The target is Sigma-W, a Bacillaceae sigma factor that directs RNA polymerase to stress-response genes.

Target sequence: MNDLLFALVEQEEYEILLEEAMNEYGQSILQLVYSYVRNSTVSEDLTQEIFVKFYNSLSTYSKQSSLKTWLWRIAINHCKDYLKSWYVRKMQFTEHIHTIFESSKEMIEEEMVKNEESEELVQTVMSLPLKYRELIYLHYFEEYTIKEIAELLSINSNTIKTRLRRGKELLKQMIEEG

Starting design, a 71-residue minibinder: DDDEEAALASLVMSGFFSYDPFAAAFRAIVKHDGEGEDDLAIAEIRRLRAENWTEEGREALKELVRRRLRR

The predicted pose of the binder on its target:
Amino acid sequence: MNDLLFALVEQEEYEILLEEAMNEYGQSILQLVYSYVRNSTVSEDLTQEIFVKFYNSLSTYSKQSSLKTWLWRIAINHCKDYLKSWYVRKMQFTEHIHTIFESSKEMIEEEMVKNEESEELVQTVMSLPLKYRELIYLHYFEEYTIKEIAELLSINSNTIKTRLRRGKELLKQMIEEG
Amino acid sequence: DDDEEAALASLVMSGFFSYDPFAAAFRAIVKHDGEGEDDLAIAEIRRLRAENWTEEGREALKELVRRRLRR
Repeated sequence: MNDLLFALVEQEEYEILLEEAMNEYGQSILQLVYSYVRNSTVSEDLTQEIFVKFYNSLSTYSKQSSLKTWLWRIAINHCKDYLKSWYVRKMQFTEHIHTIFESSKEMIEEEMVKNEESEELVQTVMSLPLKYRELIYLHYFEEYTIKEIAELLSINSNTIKTRLRRGKELLKQMIEEG
Repeated sequence: DDDEEAALASLVMSGFFSYDPFAAAFRAIVKHDGEGEDDLAIAEIRRLRAENWTEEGREALKELVRRRLRR
């Protein structure tokens, strides 16, 4: 009796935390995922998987980091796992690349405000290697400090500073030359 | 069912992926590229990130996640 009641209370607590996280962070996670995978259909699907992983991980959440940071770590790791899997599939099934891009393009045009200049700029920036793109996104869009990014990604702070500088130089070239 | 889930997925994406805020944010980063100017770019991007997600999209995401948990 007590063990069943305790388990039901814990499940209810986790459901409340999940609900609150989706309300507060759903759009932010969707945008974060898009910054990694560059495909709106995939982004929606991965976002669902991220919140499921978040829910299932709550029993191991130690509260040594904020709940937001815990969720972001899950999201980033899931995106990177997806990209590794996609890269393997891409190398094995090159004929499927065209289908993926066509679906992404069609979905974007249906769900976003059409602006050819803005679309071209964003697509160009998305050609940046991930090592620059993710740092630019975390620092400027999510307002993480370099120290916080170092903890989040387990990357040396000096490496982050160097990559941010180079990423911004590349971004400037893309905007001024495009 | 599959048709209903497709409709929910469409609601999640409705109105939330616009290229304009991203493009404006990237331009702000380049505009404020001097030493010590990160705060200016961040402030401008913060204003551009104003919430525009619909309640229907938010509820659709929650329903889709709940369905995955039941599987």

The site has two mostly helical parts, one running from about target L18 to N56 and the other from V113 to E176. All structures and binding effects here are computed predictions and may be mistaken. Each design is compared with the template, the best design so far. Substituted residues are always the binder's, and the partners they touch are the target's.

Q: What do I45L and L69F do? I45 rests on target Y140 and F141, and L69 on V52 and Y55.

A: The design scores below the template. L45 keeps both partners and F69 adds target L18, but binder R49 loses its packing against F141. The contacts do not clearly explain the drop.

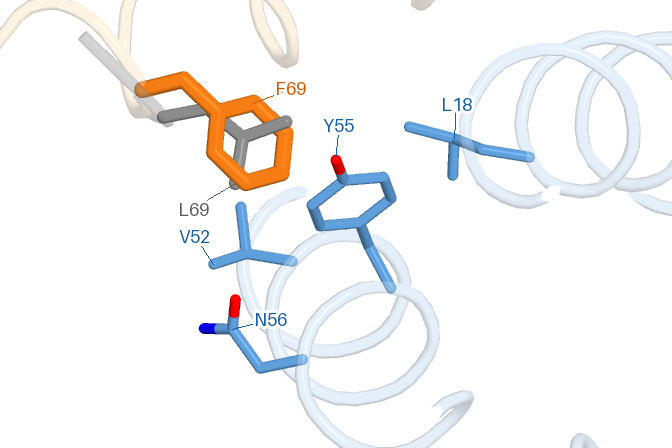
L69F beside target L18, V52, Y55 and N56, with the old side chain gray, the new one orange and target residues blue. In every panel, a dashed line is a polar contact in that particular model; only those that persist from model to model count as bonds in the text.

Q: How do V30G, D38E and R49I fare? V30 lies against target L171, K172 and I175. D38 hydrogen-bonds to H139 and Y140 and pairs with K168. R49 bonds to the F141 backbone and pairs with E142.

A: Predicted affinity is lower. G30 only grazes its partners, E38 keeps the salt bridge without the hydrogen bonds, and I49 reaches target Q27 and Q31 but loses both original polar links. Any of these losses could contribute.

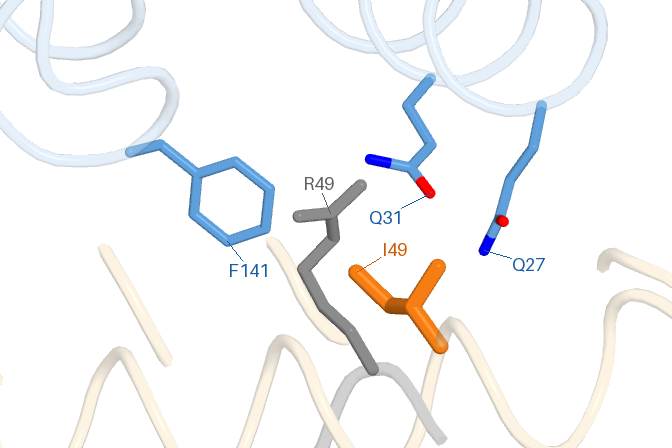
R49I with target Q27, Q31 and F141, the old binder overlaid on the new pose.

Q: What follows from F16P, Y19R and R58Q? F16 touches target Q27 and R58 touches N23. Y19 covers S118, E119 and V122 and hydrogen-bonds to Q123.

A: Together they are predicted to impair binding. All three new residues make only faint contact. Proline may disturb helix 1, and a charged arginine probably suits V122 less than an aromatic ring does.

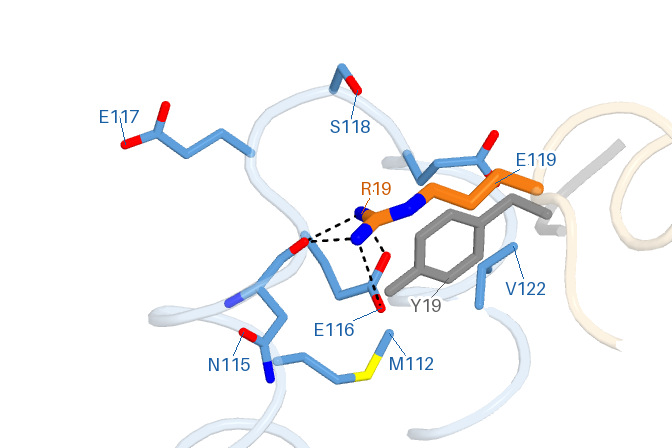
Y19R near target N115, S118, E119 and V122.

Q: What about F22N with D38I? F22 sits against target Q31 and F141, while D38 bonds to H139, Y140 and K168.

A: This design scores far below the template. N22 merely brushes target S35, V125 and Y137, and I38 retains only packing with Y140. The pair likely costs both a hydrophobic anchor and a polar one.

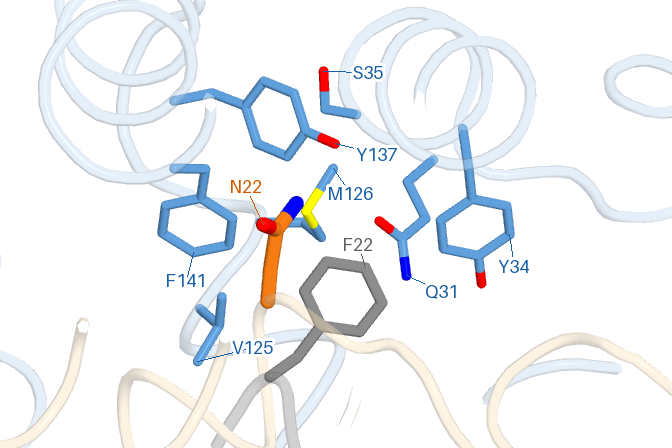
F22N among target Q31, S35, V125, Y137 and F141.

Q: What happens with I29L, D33P and K62Q? I29 meets target Y140, K168 and L171, and D33 pairs with K172. K62 pairs with E19, lies along M22 and hydrogen-bonds to N23.

A: Predicted affinity falls. L29 touches only Y140, and P33 cannot form a salt bridge. Q62 keeps M22 and N23 but loses E19, so two missing charge pairs are a plausible cause.

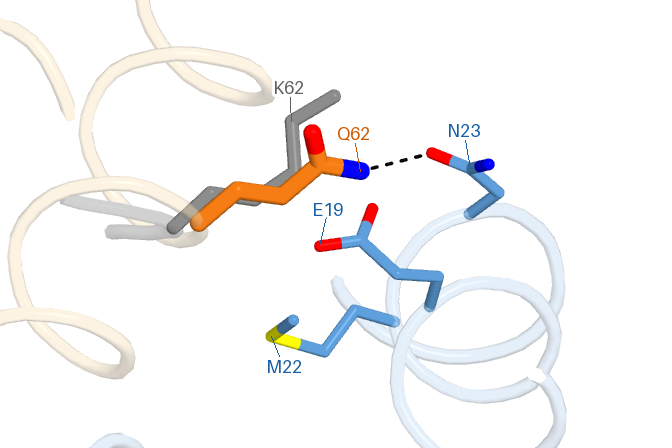
K62Q with target E19, M22 and N23.

Q: How do M13F and Y19L compare? M13 contacts target L30, S40 and E44, while Y19 covers S118, E119 and V122 and bonds to Q123.

A: The design scores above the template and replaces it, carrying both substitutions forward. F13 trades E44 for the ring of target Y34. L19 keeps the three packing partners without the Q123 bond, which therefore seems dispensable. Better hydrophobic fit may explain the gain, though neither substitution is tested alone.

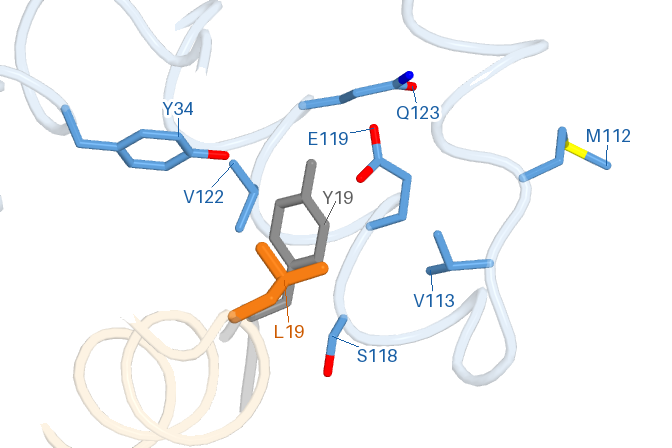
Y19L with target S118, E119, V122 and Q123.

Q: What is the effect of A23Y, I29E and W53Q? A23 nestles against target S118 and L121, I29 against Y140 and K168, and W53 against Q27.

A: Predicted affinity is much lower, and the binder shifts position. Y23 now meets target V122, V125 and M126, E29 hardly reaches K168, and Q53 stays on Q27. Tyrosine may be too bulky for the alanine's space, and glutamate gives up packing with Y140.

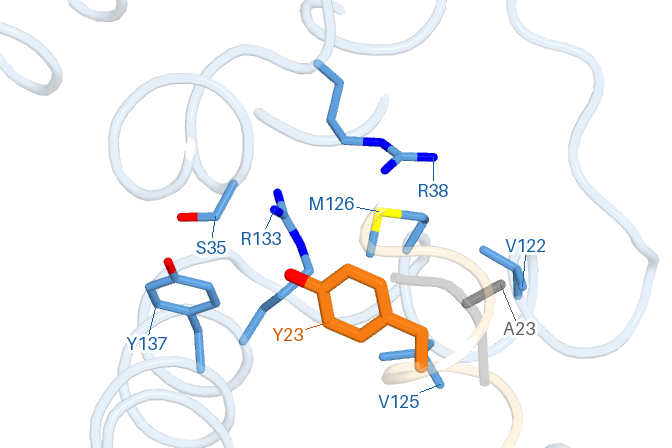
A23Y near target V122, V125 and M126.

Q: Where do F16H, L19M and F22L lead? F16 lies over target G26, Q27 and L30, with a backbone hydrogen bond to Q31. L19 covers S118, E119 and V122, and F22 spans Y34, S35, V122 and F141.

A: They are predicted to impair binding severely. H16 scarcely meets the target, M19 loses E119, and L22 keeps only V122 and F141. Leucine may be too small to bridge the two parts of the site as phenylalanine does.

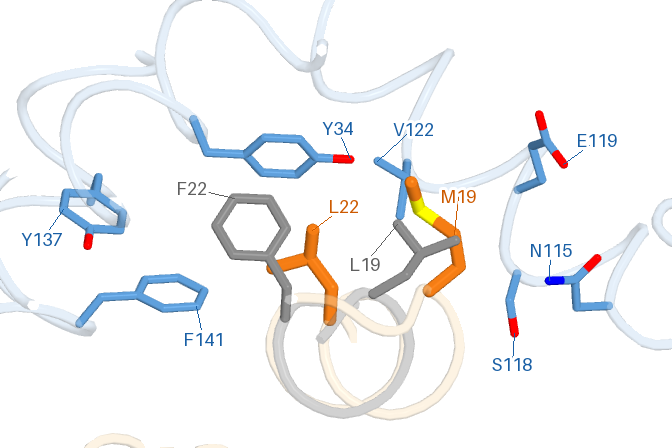
L19M and F22L with target Y34, S118, E119, V122 and F141.

Q: What do F17H and R68H do? F17 leans on target Y34. R68 pairs with D45 and E49, hydrogen-bonds to Q48 and touches V52.

A: The result scores far below the template. H17 has no stable partner, and H68 retains only V52. Shorter and mostly uncharged, histidine is probably a poor stand-in for arginine beside two acidic residues.

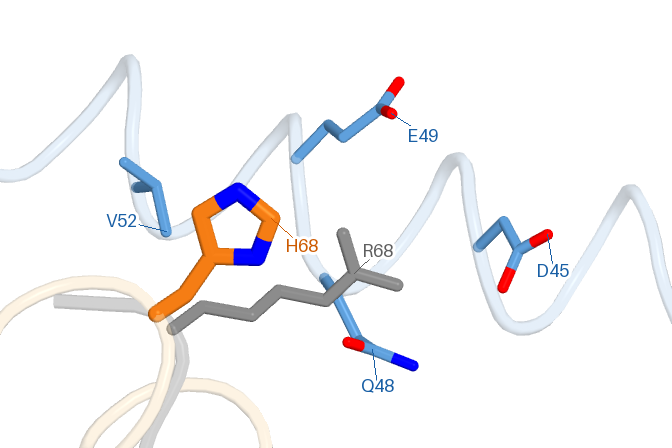
R68H with target D45, Q48, E49 and V52.

Q: How about F17K, F26Y and E51K? F17 rests on target Y34 and F26 on V125 and F141, while E51 has no lasting contact.

A: Predicted affinity is lower. Y26 adds target I136 and L171, but K17 leaves Y34 and only skims S40, and K51 hardly touches Q27. Losing the Y34 contact, or placing a hydroxyl among hydrophobic residues, may outweigh the added packing.

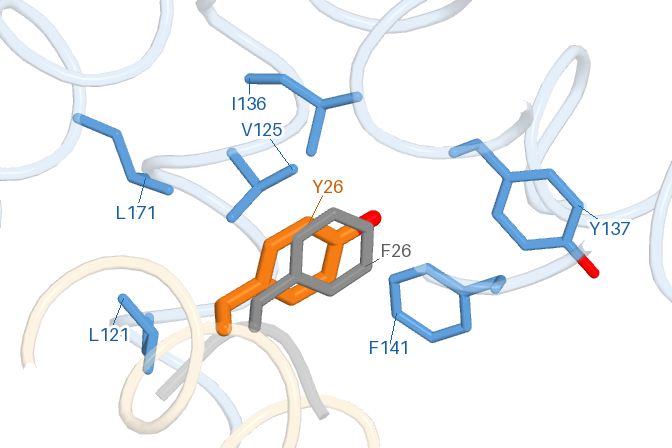
F26Y among target V125, I136, F141 and L171.

Q: What comes of L61V and R68M? L61 fits against target M22 and F51, and R68 bonds to D45, Q48 and E49.

A: The pair is predicted to impair binding greatly. V61 falls out of contact, while M68 touches E49 and V52 without polar bonds. As with histidine, the missing charge at 68 is a suspect, but so is valine's short reach.

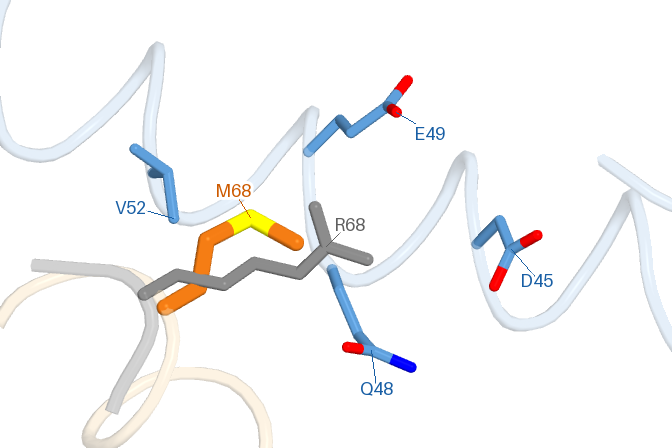
R68M with target D45, Q48, E49 and V52.

Q: How do A9S, D20S and R46I turn out? A9 touches target E44, D20 hydrogen-bonds to N115 and S118, and R46 pairs with E143.

A: The design scores far below the template. S9 gains a hydrogen bond to E44, but S20 loses both of aspartate's, and I46 meets E143 without a charge. Binder R49 picks up a salt bridge to E143, apparently too little to compensate.

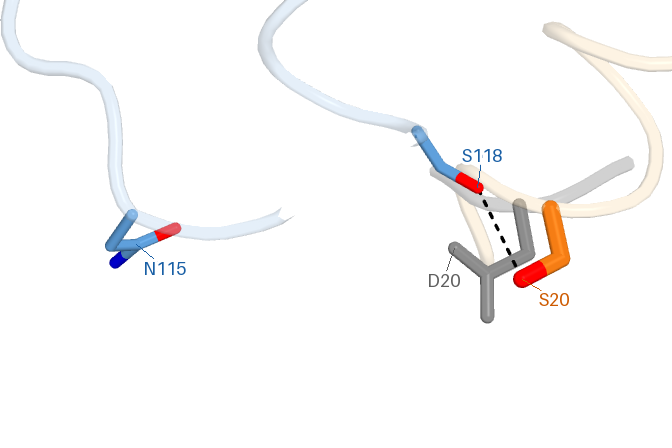
D20S with target N115 and S118.

Q: What about V12M, F13M and F16L? V12 grazes target L30, and F13 contacts L30, Y34 and S40. F16 covers G26, Q27 and L30, its backbone bonding to Q31.

A: These are predicted to improve binding, and the design becomes the template. M12 reaches target E44. M13, the starting residue again, holds L30, Y34, S40 and E44. L16 keeps only Q27, while binder F17 gains L30. Flexible methionines and a smaller residue at 16 may let helix 1 settle better, though their shares cannot be separated.

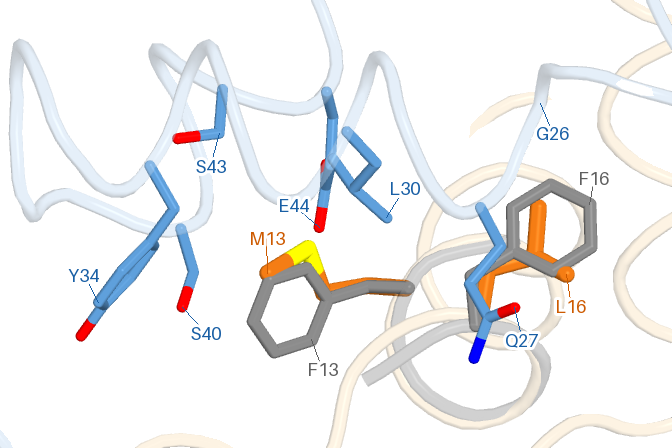
F13M and F16L with target Q27, L30, Y34, S40 and E44.

Q: What do I29H and K62L bring? I29 sits against target I136 and Y140. K62 pairs with E19, lies along M22 and bonds to N23.

A: Predicted affinity drops sharply. H29 keeps only Y140, and L62 only M22. Like glutamine earlier, leucine cannot balance the charge of target E19, which may matter alongside the thinner packing at 29.

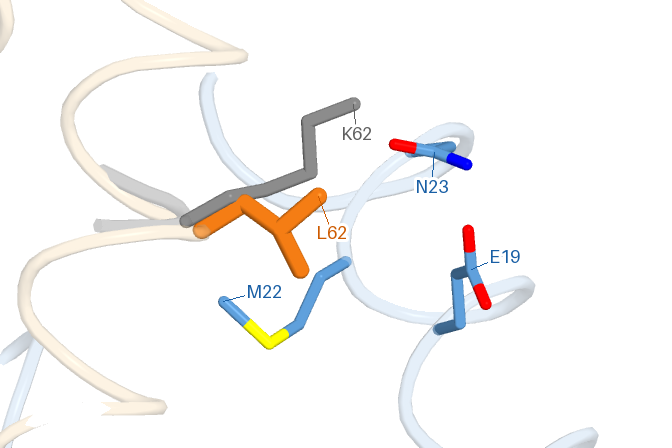
K62L with target E19, M22 and N23.

Q: How do A41V and R49H fare? A41 touches target Y140. R49 hydrogen-bonds to Q27, S28, Q31 and the F141 backbone, and pairs with E142.

A: This design scores far below the template. V41 still touches Y140, but H49 retains only packing with F141. The likely cost is arginine's polar network across both parts of the site, though crowding by valine is also possible.

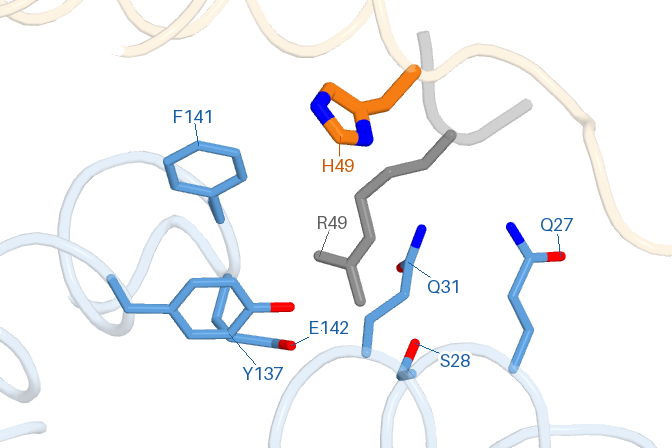
R49H with target Q27, S28, Q31, F141 and E142.

The best design overall is the one made with V12M, F13M and F16L. It differs from the start by V12M, F16L and Y19L and scores far above it, with a confidently predicted interface.

Final sequence: DDDEEAALASLMMSGLFSLDPFAAAFRAIVKHDGEGEDDLAIAEIRRLRAENWTEEGREALKELVRRRLRR

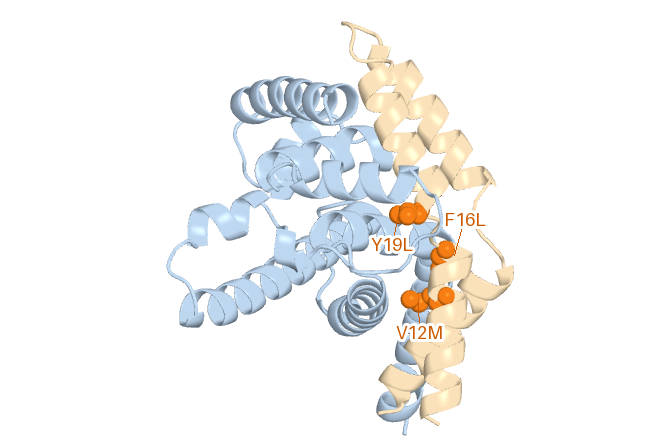
The final complex, target pale blue and binder pale orange, with side chains that differ from the start as orange spheres.

Every design changes several residues, so lessons about single positions are inferences. The predictions favor methionine at binder positions 12 and 13, beside target E44, and leucine at 16 and 19, against Q27 and V122 respectively. They favor keeping phenylalanine at 17, 22 and 26 for target Y34, V122, V125 and F141, a small residue at 23, and aliphatic I29, V30 and L61 for target Y140, L171 and F51 respectively.

Around this packing, they favor complementary charges: binder R46, R49, K62 and R68 facing target E143, E142, E19 and D45, and binder D33 and D38 facing target K172 and K168. Binder D20 supplies a hydrogen bond to target S118. The changes to avoid, on these predictions, are neutralizing those charges, making the hydrophobic anchors polar, shrinking those at 22, 30 or 61, and adding bulk at 23.